Client: The target is the response regulatory domain of the flagellar transcriptional regulator FtcR from Brucella abortus: MIVVVDDRDMVTEGYSSWFGREGITTTGFTPTDFDEWVESVPEQDIMAIEAFLIGECADQHRLPARIRERCKAPVIAVNDRPSLEHTLELFQSGVDDVVRKPVHVREILARINAIR

The starting antibody Fv, with VH and VL each numbered sequentially, is: VH: EVQLLESGGGLVQPGGSLRLSCAASGFTFDGRAASWVRQAPGKGLEWVSSIYQNGALTYYADSVKGRFTISRDNSKNTLYLQMNSLRAEDTAVYYCARHVEGEDGTYWFDLVWGQGTTVTVSS VL: QAVLTQPASLSASPGASASLTCTLRSGLNASRIYVYWYQQKPGSPPQYLLRYRNDDRKQQGSGVPSRFSGSKDASANAGILLISGLQSEDEADYYCMILHNGGRVFGGGTKLTVL

In silico complex, binder last:
Amino acid sequence: MIVVVDDRDMVTEGYSSWFGREGITTTGFTPTDFDEWVESVPEQDIMAIEAFLIGECADQHRLPARIRERCKAPVIAVNDRPSLEHTLELFQSGVDDVVRKPVHVREILARINAIR
Amino acid sequence: EVQLLESGGGLVQPGGSLRLSCAASGFTFDGRAASWVRQAPGKGLEWVSSIYQNGALTYYADSVKGRFTISRDNSKNTLYLQMNSLRAEDTAVYYCARHVEGEDGTYWFDLVWGQGTTVTVSS
Amino acid sequence: QAVLTQPASLSASPGASASLTCTLRSGLNASRIYVYWYQQKPGSPPQYLLRYRNDDRKQQGSGVPSRFSGSKDASANAGILLISGLQSEDEADYYCMILHNGGRVFGGGTKLTVL
């Protein structure tokens, strides 16, 4: 399962559709729901997560550290607004990789596998 | 303004079933987390169940696991709790609750609670 | 062993401060998690007050006066709700809660009396 955090329902639904075609289940969260869920999720369930995708959302920079407190799964930022400064801030937040849209879900999967 | 209205409570015999409903206004359940919390007469709060993101993730208290099912119907903007094999200890006021985002796009946790619906399980 | 333990009652005078404790069982570390606090007045549903993990990770509920605050007592493995400048309307039941094992766990509640 891949977890997606983004403020936009259209984005999280889009990932569910595209990863579903590759036989991969996704679960989308707003940042608010994610902050609660990641604190409460049972150890067995969080250890089964293959990767976290972080899109445009409130508290984006705090999410990598939050995830690292619970597991070692890859954390990838998916960036809608390409700027060098924003990309550097995302890496400083502790993500494993930053990808720029447009990006195919097969590329995202390859990057996940390269990190794992 | 967000409002939650619980309904479907009543008197039921042990072993019976009820379905609780929580209708939302000023808010859409689709894609949002929600919970059921109960309070037995003269007792404290007890979490019952939570649903995250389109029902892909559901969680239950051990006391209700296997007997209760949380769900929602997005066409009716309504959260449900299907309660089967009811027991006397399930007697309580049942509250529907959900999170609220800040109006300025800031990120908060705040739970909005309904007024509750009463379930009485008695012979 | 209860997951969260709260004293059943506490009394304090108007204008004084009250310190409500929420003790986690051994095996849990209060310093690493949010402790959530709720107020419930007779005949009403609970109301969210605040959550507190540490000074960098805390949130006050909308419209909750600043005289309500959270803290931790690491030596007691406890979350603390501090209420300063007690007013008669602060007389209520107070519940702590933590997120645990895919759900929420509430304490037994503390009845605060303002005399």
């Amino acid at each position: 399962m891949i977890v997606v955090v983004d403020d936009r329902d259209m984005v999280t639904e889009g990932y569910s559709s595209w990863f579903g075609r590759e036989g991969i289940t996704t679960t989308g969260f707003t940042p608010t729901d994610f902050d609660e869920w990641v604190e409460s999720v049972p150890e067995q369930d969080i250890m089964a997560i293959e990767a976290f995708l972080i899109g445009e959302c409130a508290d984006q920079h705090r999410l990598p550290a939050r995830i690292r407190e619970r597991c070692k799964a890859p954390v990838i930022a998916v960036n809608d607004r390409p700027s060098l400064e924003h990309t550097l801030e995302l890496f400083q937040s502790g993500v494993d990789d930053v990808v720029r849209k447009p990006v195919h879900v097969r590329e995202i999967l390859a990057r996940i596998n390269a990190i794992r | 303004e967000v409002q939650l209205l619980e309904s479907g409570g009543g008197l039921v015999q042990p072993g019976g079933s009820l379905r609780l409903s929580c209708a939302a206004s000023g808010f859409t359940f689709d894609g949002r987390a929600a919970s059921w919390v109960r309070q037995a007469p003269g007792k404290g709060l007890e979490w019952v169940s939570s649903i995250y993101q389109n029902g892909a993730l559901t969680y239950y208290a051990d006391s209700v696991k296997g007997r209760f099912t949380i769900s929602r119907d997005n066409s009716k903007n309504t959260l449900y709790l299907q309660m089967n094999s009811l027991r006397a200890e399930d007697t309580a006021v049942y509250y529907c609750a959900r999170h609220v985002e800040g109006e300025d796009g800031t990120y908060w946790f705040d739970l909005v609670w309904g007024q509750g619906t009463t379930v009485t399980v008695s012979s | 062993q209860a997951v969260l333990t709260q004293p059943a009652s506490l009394s304090a005078s108007p204008g004084a401060s009250a310190s409500l404790t929420c003790t986690l069982r051994s095996g849990l570390n209060a310093s690493r998690i949010y402790v959530y606090w709720y107020q419930q007045k007779p005949g009403s549903p609970p109301q969210y007050l605040l959550r507190y993990r540490n000074d960098d990770r805390k949130q006050q509920g909308s419209g909750v006066p600043s005289r309500f605050s959270g803290s931790k007592d690491a030596s007691a493995n406890a979350g603390i709700l501090l209420i300063s400048g007690l007013q008669s309307e602060d007389e209520a039941d107070y519940y702590c809660m933590i997120l645990h094992n895919g759900g929420r766990v509430f304490g037994g509640g503390t009845k605060l009396t303002v005399l």

Consultant: Every structure and outcome discussed here is a model's prediction, plausible but unconfirmed by measurement.

Client: VH Y52, in CDR-H2, rests against target F29 and W37. Hypothetically, would VH Y52R make binding worse or better?

Consultant: Worse, by prediction, so the starting design remains the parent sequence. The model cannot place this candidate reliably. Arginine is probably a poor substitute for a ring lying against two aromatic side chains.

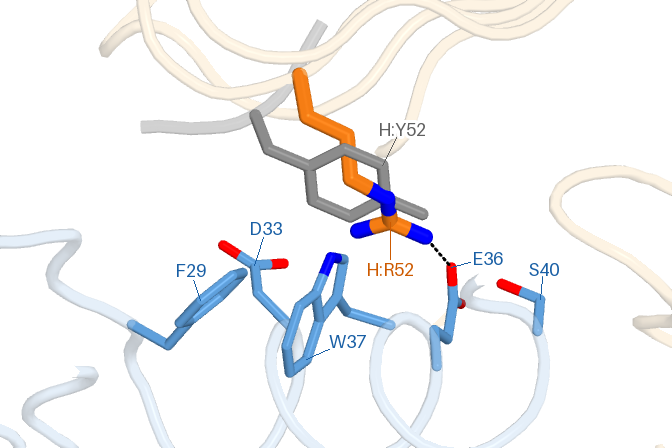
VH Y52R, with the old side chain in gray, the new one in orange, and target F29, D33, E36, W37 and S40 in blue. Here and below, any dashes link polar atoms that lie close in one sampled model; only those that persist from model to model count as bonds in the text.

Client: VL R57, in CDR-L2, lies against target R62, another positive residue. What does VL R57E do to binding?

Consultant: It strengthens predicted binding and joins the parent sequence. The glutamate only grazes target R62 and R66, so the gain likely comes from relieving repulsion.

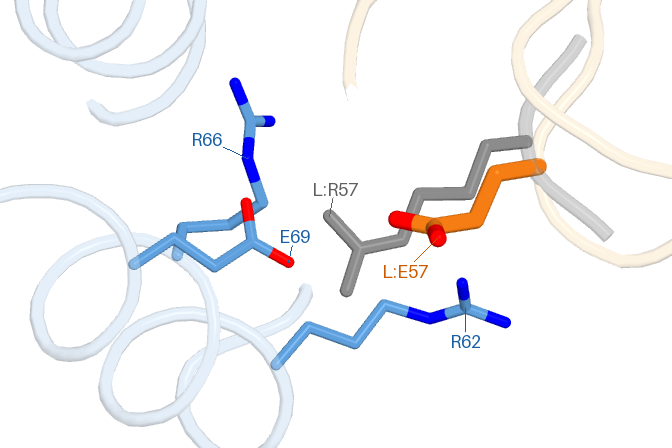
VL R57E beside target R62, R66 and E69.

Client: VH Q53, in CDR-H2, touches target G28. With VH Q53E, does the binder become less sticky toward the target?

Consultant: Yes, far less sticky in the model, and the change is dropped. No dependable bound arrangement emerges. Glutamate is nearly the same shape as glutamine, which suggests that its charge is unwelcome near target D9 and D33.

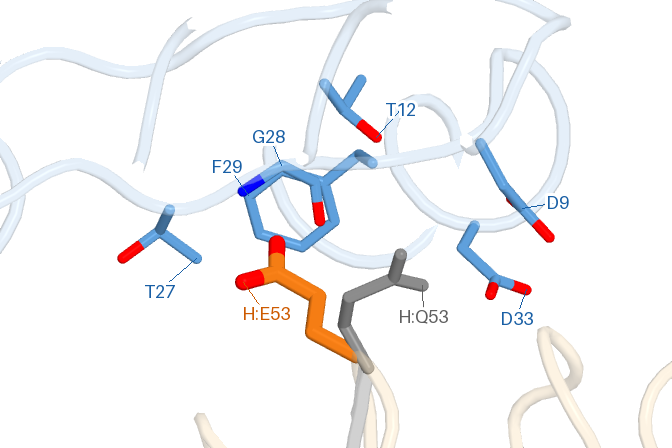
VH Q53E laid onto the parent's pose, with target D9, T27, G28, F29 and D33.

Client: VH D30, in CDR-H1, has no lasting contact with the target. Would VH D30K make binding worse or better?

Consultant: Better, the model predicts, and it carries forward. The lysine forms a salt bridge with target E13, while VH R32 gains one with target D9. Reversing the charge appears to suit this acidic patch.

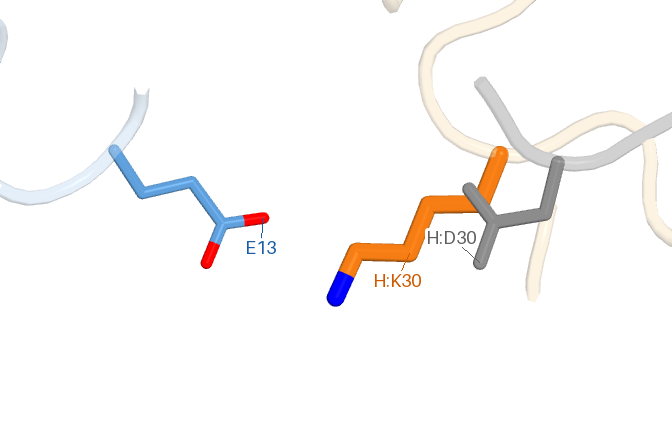
VH D30K with target E13.

Client: VL R104, in CDR-L3, forms a salt bridge with target E36. What does VL R104S do to binding?

Consultant: It weakens computed binding, so arginine stays. Serine makes no consistent contact. The bridge from VH R32 to target D9 also goes, as does the packing of VH Y107 against target T32. Serine presumably lacks both the reach and the charge to hold target E36.

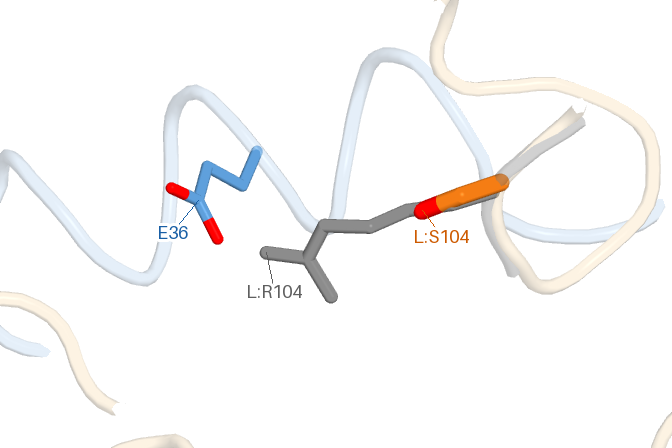
VL R104S with target E36.

Client: VL D56, in CDR-L2, brushes target R62, and VL L99, in CDR-L3, sits against target E36, E39 and S40. With VL D56E and VL L99I together, does the binder become less sticky?

Consultant: Yes, it is predicted to be much less sticky, and neither is kept. VL E56 hydrogen-bonds through its backbone to target R62, while VL I99 retains target E36 and S40 but loses E39. Isoleucine branches closer to the backbone and may fit less well, but these small shifts hardly explain so large a drop, and either change could be responsible.

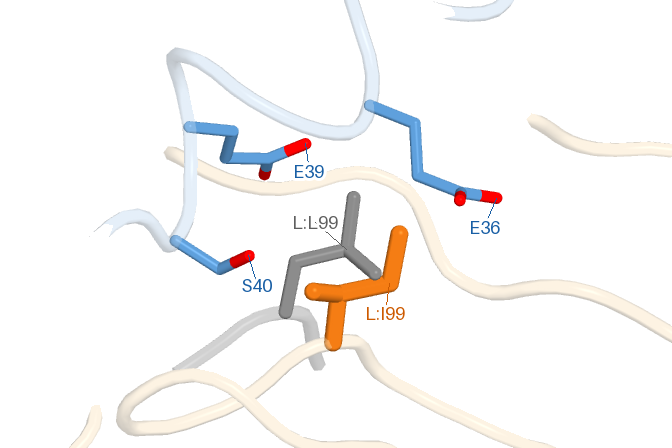
VL L99I with target E36, E39 and S40.

Client: VH L57, in CDR-H2, nestles against target T27, F29 and W37. Hypothetically, would VH L57T make binding worse or better?

Consultant: Far worse, by prediction, so the parent sequence stands. The model finds no convincing placement for this candidate. Threonine is shorter and more polar, and probably covers that aromatic patch poorly.

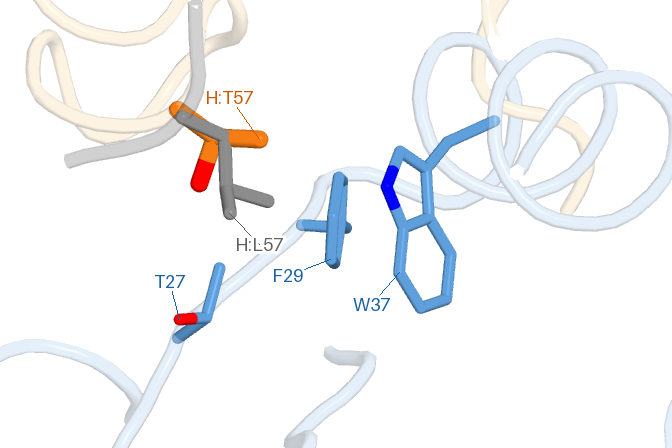
VH L57T laid onto the parent's pose, with target T27, F29 and W37.

Client: In the current parent sequence, VH Q53 touches target T27 and G28 and hydrogen-bonds to the G28 backbone. What does VH Q53G do to binding?

Consultant: It strengthens modelled binding and is adopted. Glycine only skims target G28 and F29. VH R32 and VH H99 lose their packing against target T30 and E36, respectively, and VL R51 loses its salt bridge with target D35. The contacts do not explain the gain. Glycine may let the loop settle more comfortably, without the charge that glutamate brings.

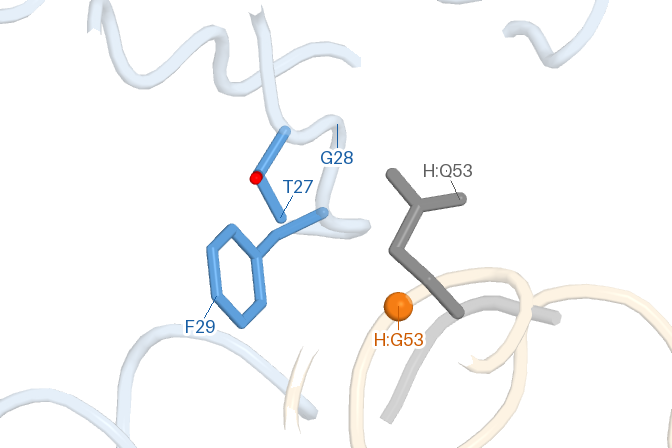
VH Q53G with target T27, G28 and F29.

Client: VH N54, in CDR-H2, has no stable target contact, and VH Y107, in CDR-H3, leans on target T32. With VH N54T and VH Y107A, does the binder become less sticky?

Consultant: No, it is expected to become stickier, and both enter the parent sequence. VH T54 packs against target G28 and hydrogen-bonds to its backbone through both backbone and side chain. VH A107 just reaches target T32 and D59. VH R32 regains target T30, VL R51 regains its bridge to target D35, and VH L57 trades target F29 for M1. The threonine's bonds look useful, but this candidate cannot separate the two changes.

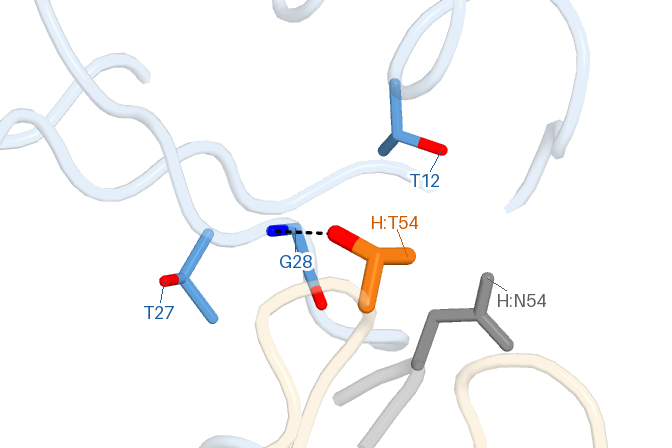
VH N54T with target T12, T27 and G28.

Client: VH T54 now grips the backbone of target G28. Would reverting it alone, with VH T54N, make binding worse or better?

Consultant: Worse in the model, so threonine stays. Asparagine again finds no steady partner. With VH A107 unchanged, this shows that threonine itself contributes, probably because its hydroxyl is well placed for the target backbone. The alanine's own effect remains unknown.

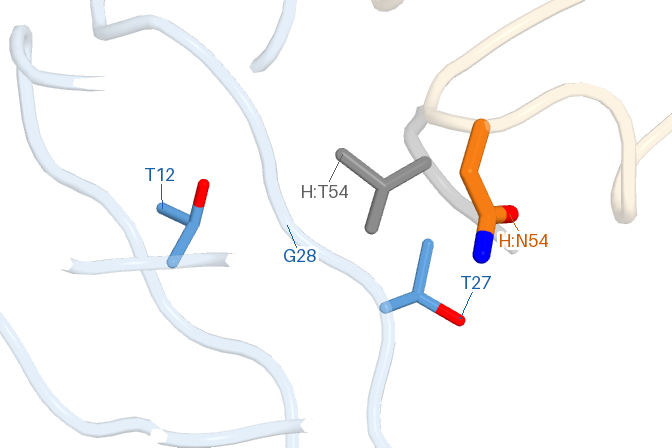
VH T54N with target T12, T27 and G28.

Client: VL N101, in CDR-L3, has no persistent contact in this parent sequence. What does VL N101D do to binding?

Consultant: Nothing notable; predicted binding holds steady, and the change is not kept. Aspartate lightly brushes target S40 and P42, perhaps too loosely for its charge to matter.

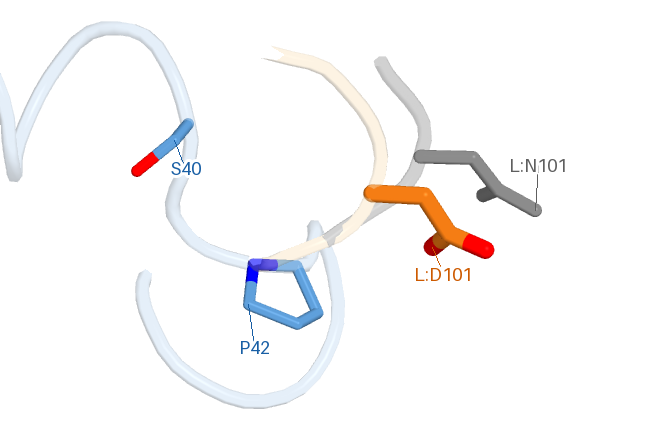
VL N101D with target S40 and P42.

Client: VH H99, in CDR-H3, rests on target T32. With VH H99Q, does the binder become less sticky?

Consultant: No, it is computed to be about equally sticky, and histidine stays. Glutamine also rests on target T32, and VH R98 gains a salt bridge with target D33 without evident benefit. The histidine ring seems unnecessary for this contact.

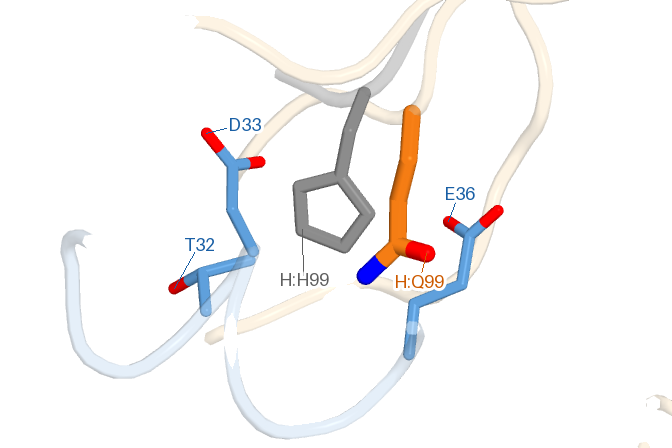
VH H99Q with target T32, D33 and E36.

Client: VL R51, in the framework, forms a salt bridge with target D35, and VL G102, in CDR-L3, shares a backbone-to-backbone hydrogen bond with target S40. Would VL R51N plus VL G102Y make binding worse or better?

Consultant: Far worse, the model predicts, and both are discarded. There is no trustworthy pose to read contacts from. Asparagine gives up the charge pairing, and tyrosine may crowd a spot where the backbones approach closely. Either or both could account for the loss.

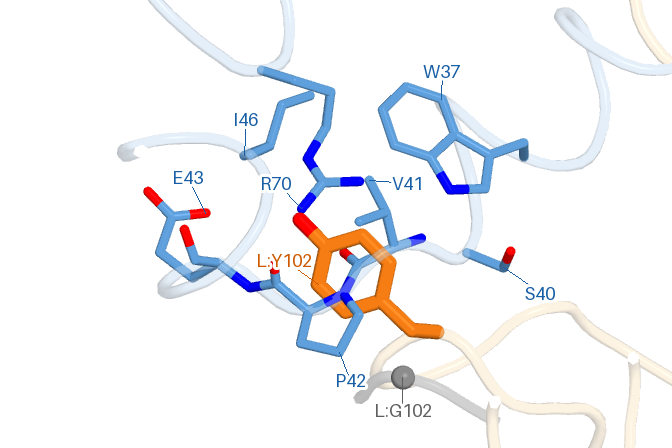
VL G102Y laid onto the parent's pose, with target W37, S40, V41, P42 and E43.

Client: VH L57 now lies against target M1, T27 and W37. What does VH L57I do to binding?

Consultant: Little; modelled binding is about the same, so leucine stays. Isoleucine keeps target T27 and W37 but loses M1. Since it branches as threonine does, threonine's trouble here probably lies in its polarity or smaller size.

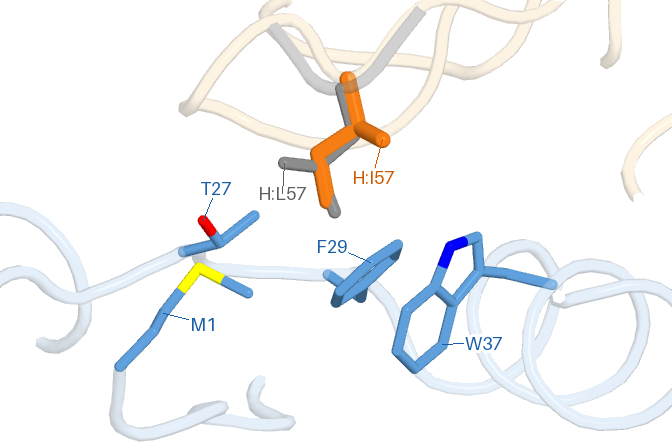
VH L57I with target M1, T27, F29 and W37.

Client: VH F109, in CDR-H3, currently has no firm target contact. VL Y34, in CDR-L1, packs against target E39 and hydrogen-bonds to it through its own backbone. With VH F109T and VL Y34S, does the binder become less sticky?

Consultant: No, about equally sticky by prediction, and the parent sequence is unchanged. VH T109 grazes target T32 and E36. VL S34 keeps the backbone bond but loses the packing, and the bridge from VL R51 to target D35 disappears. Neither ring seems essential, perhaps partly because a backbone bond can survive a smaller side chain.

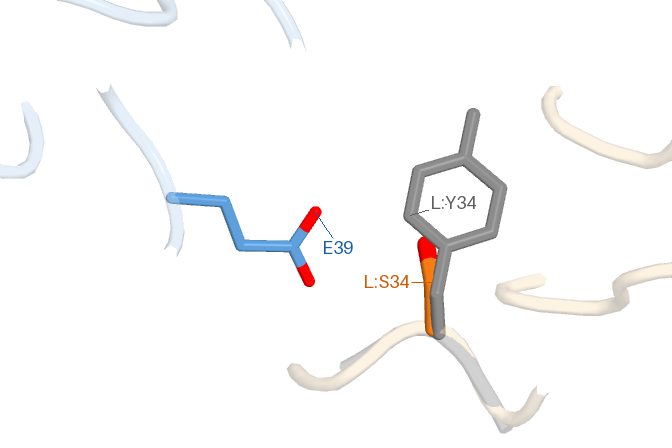
VL Y34S with target E39.

Client: VH A33, in CDR-H1, touches target D33 and uses its own backbone to hydrogen-bond to it. Hypothetically, would VH A33N make binding worse or better?

Consultant: Better, by prediction, and it is kept. Asparagine preserves those contacts and adds hydrogen bonds to target E36 and the backbone of target D33. VH R32 now packs against target D33 too. VH Y52 moves its hydrogen bond from target E36 to S40, and VH Y59 moves its own from target W37 to D45. A small amide likely suits this polar site because it offers bonds that alanine's methyl cannot.

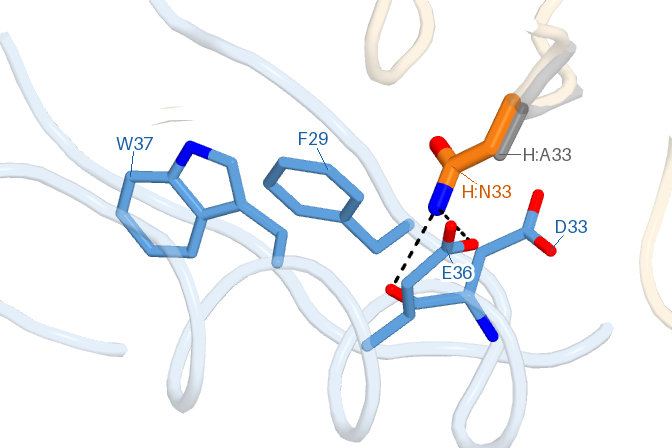
VH A33N with target F29, D33, E36 and W37.

Client: Which candidate is best overall?

Consultant: That last one, which is predicted to bind far better than the starting design, with a confidently modelled interface. It carries VH D30K, A33N, Q53G, N54T and Y107A, plus VL R57E.

Its sequence is: VH: EVQLLESGGGLVQPGGSLRLSCAASGFTFKGRNASWVRQAPGKGLEWVSSIYGTGALTYYADSVKGRFTISRDNSKNTLYLQMNSLRAEDTAVYYCARHVEGEDGTAWFDLVWGQGTTVTVSS VL: QAVLTQPASLSASPGASASLTCTLRSGLNASRIYVYWYQQKPGSPPQYLLRYRNDDEKQQGSGVPSRFSGSKDASANAGILLISGLQSEDEADYYCMILHNGGRVFGGGTKLTVL

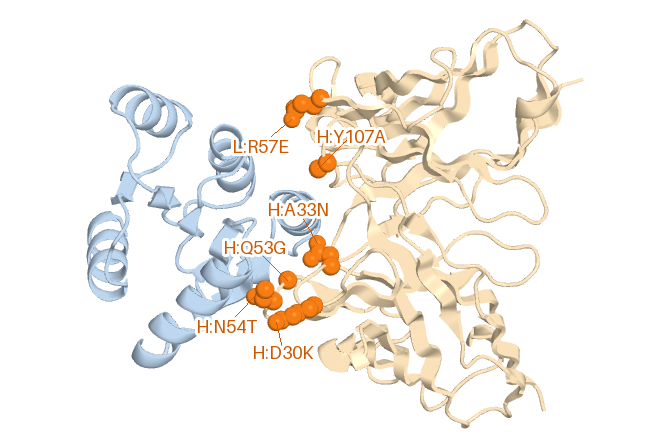
The whole final complex, with the target in pale blue, the binder in pale orange, and side chains that differ from the start as orange spheres.

Client: What does this target want from a binder?

Consultant: The predictions favor matching charge locally. Positive side chains suit VH 30, opposite target E13, and VL 104, opposite target E36, while glutamate is preferred to arginine at VL 57, near target R62 and R66. The final model also pairs VH R32, VL R51 and VL R53 with target D33, D35 and E69, respectively, though no candidate isolates their worth.

Around target F29 and W37, the predictions favor tyrosine at VH 52 and a hydrophobic leucine or isoleucine at VH 57. They also favor compact hydrogen-bonding residues: threonine at VH 54 for the target G28 backbone, with glycine beside it at VH 53, and asparagine at VH 33 for target D33 and E36. VH 99, VH 109, VL 34 and VL 101 appear more forgiving.

They argue against arginine at VH 52, an acid at VH 53, a small polar residue at VH 57 and serine at VL 104. Keeping VL L99 and VL G102 against target S40 also looks prudent, although that evidence comes only from paired changes.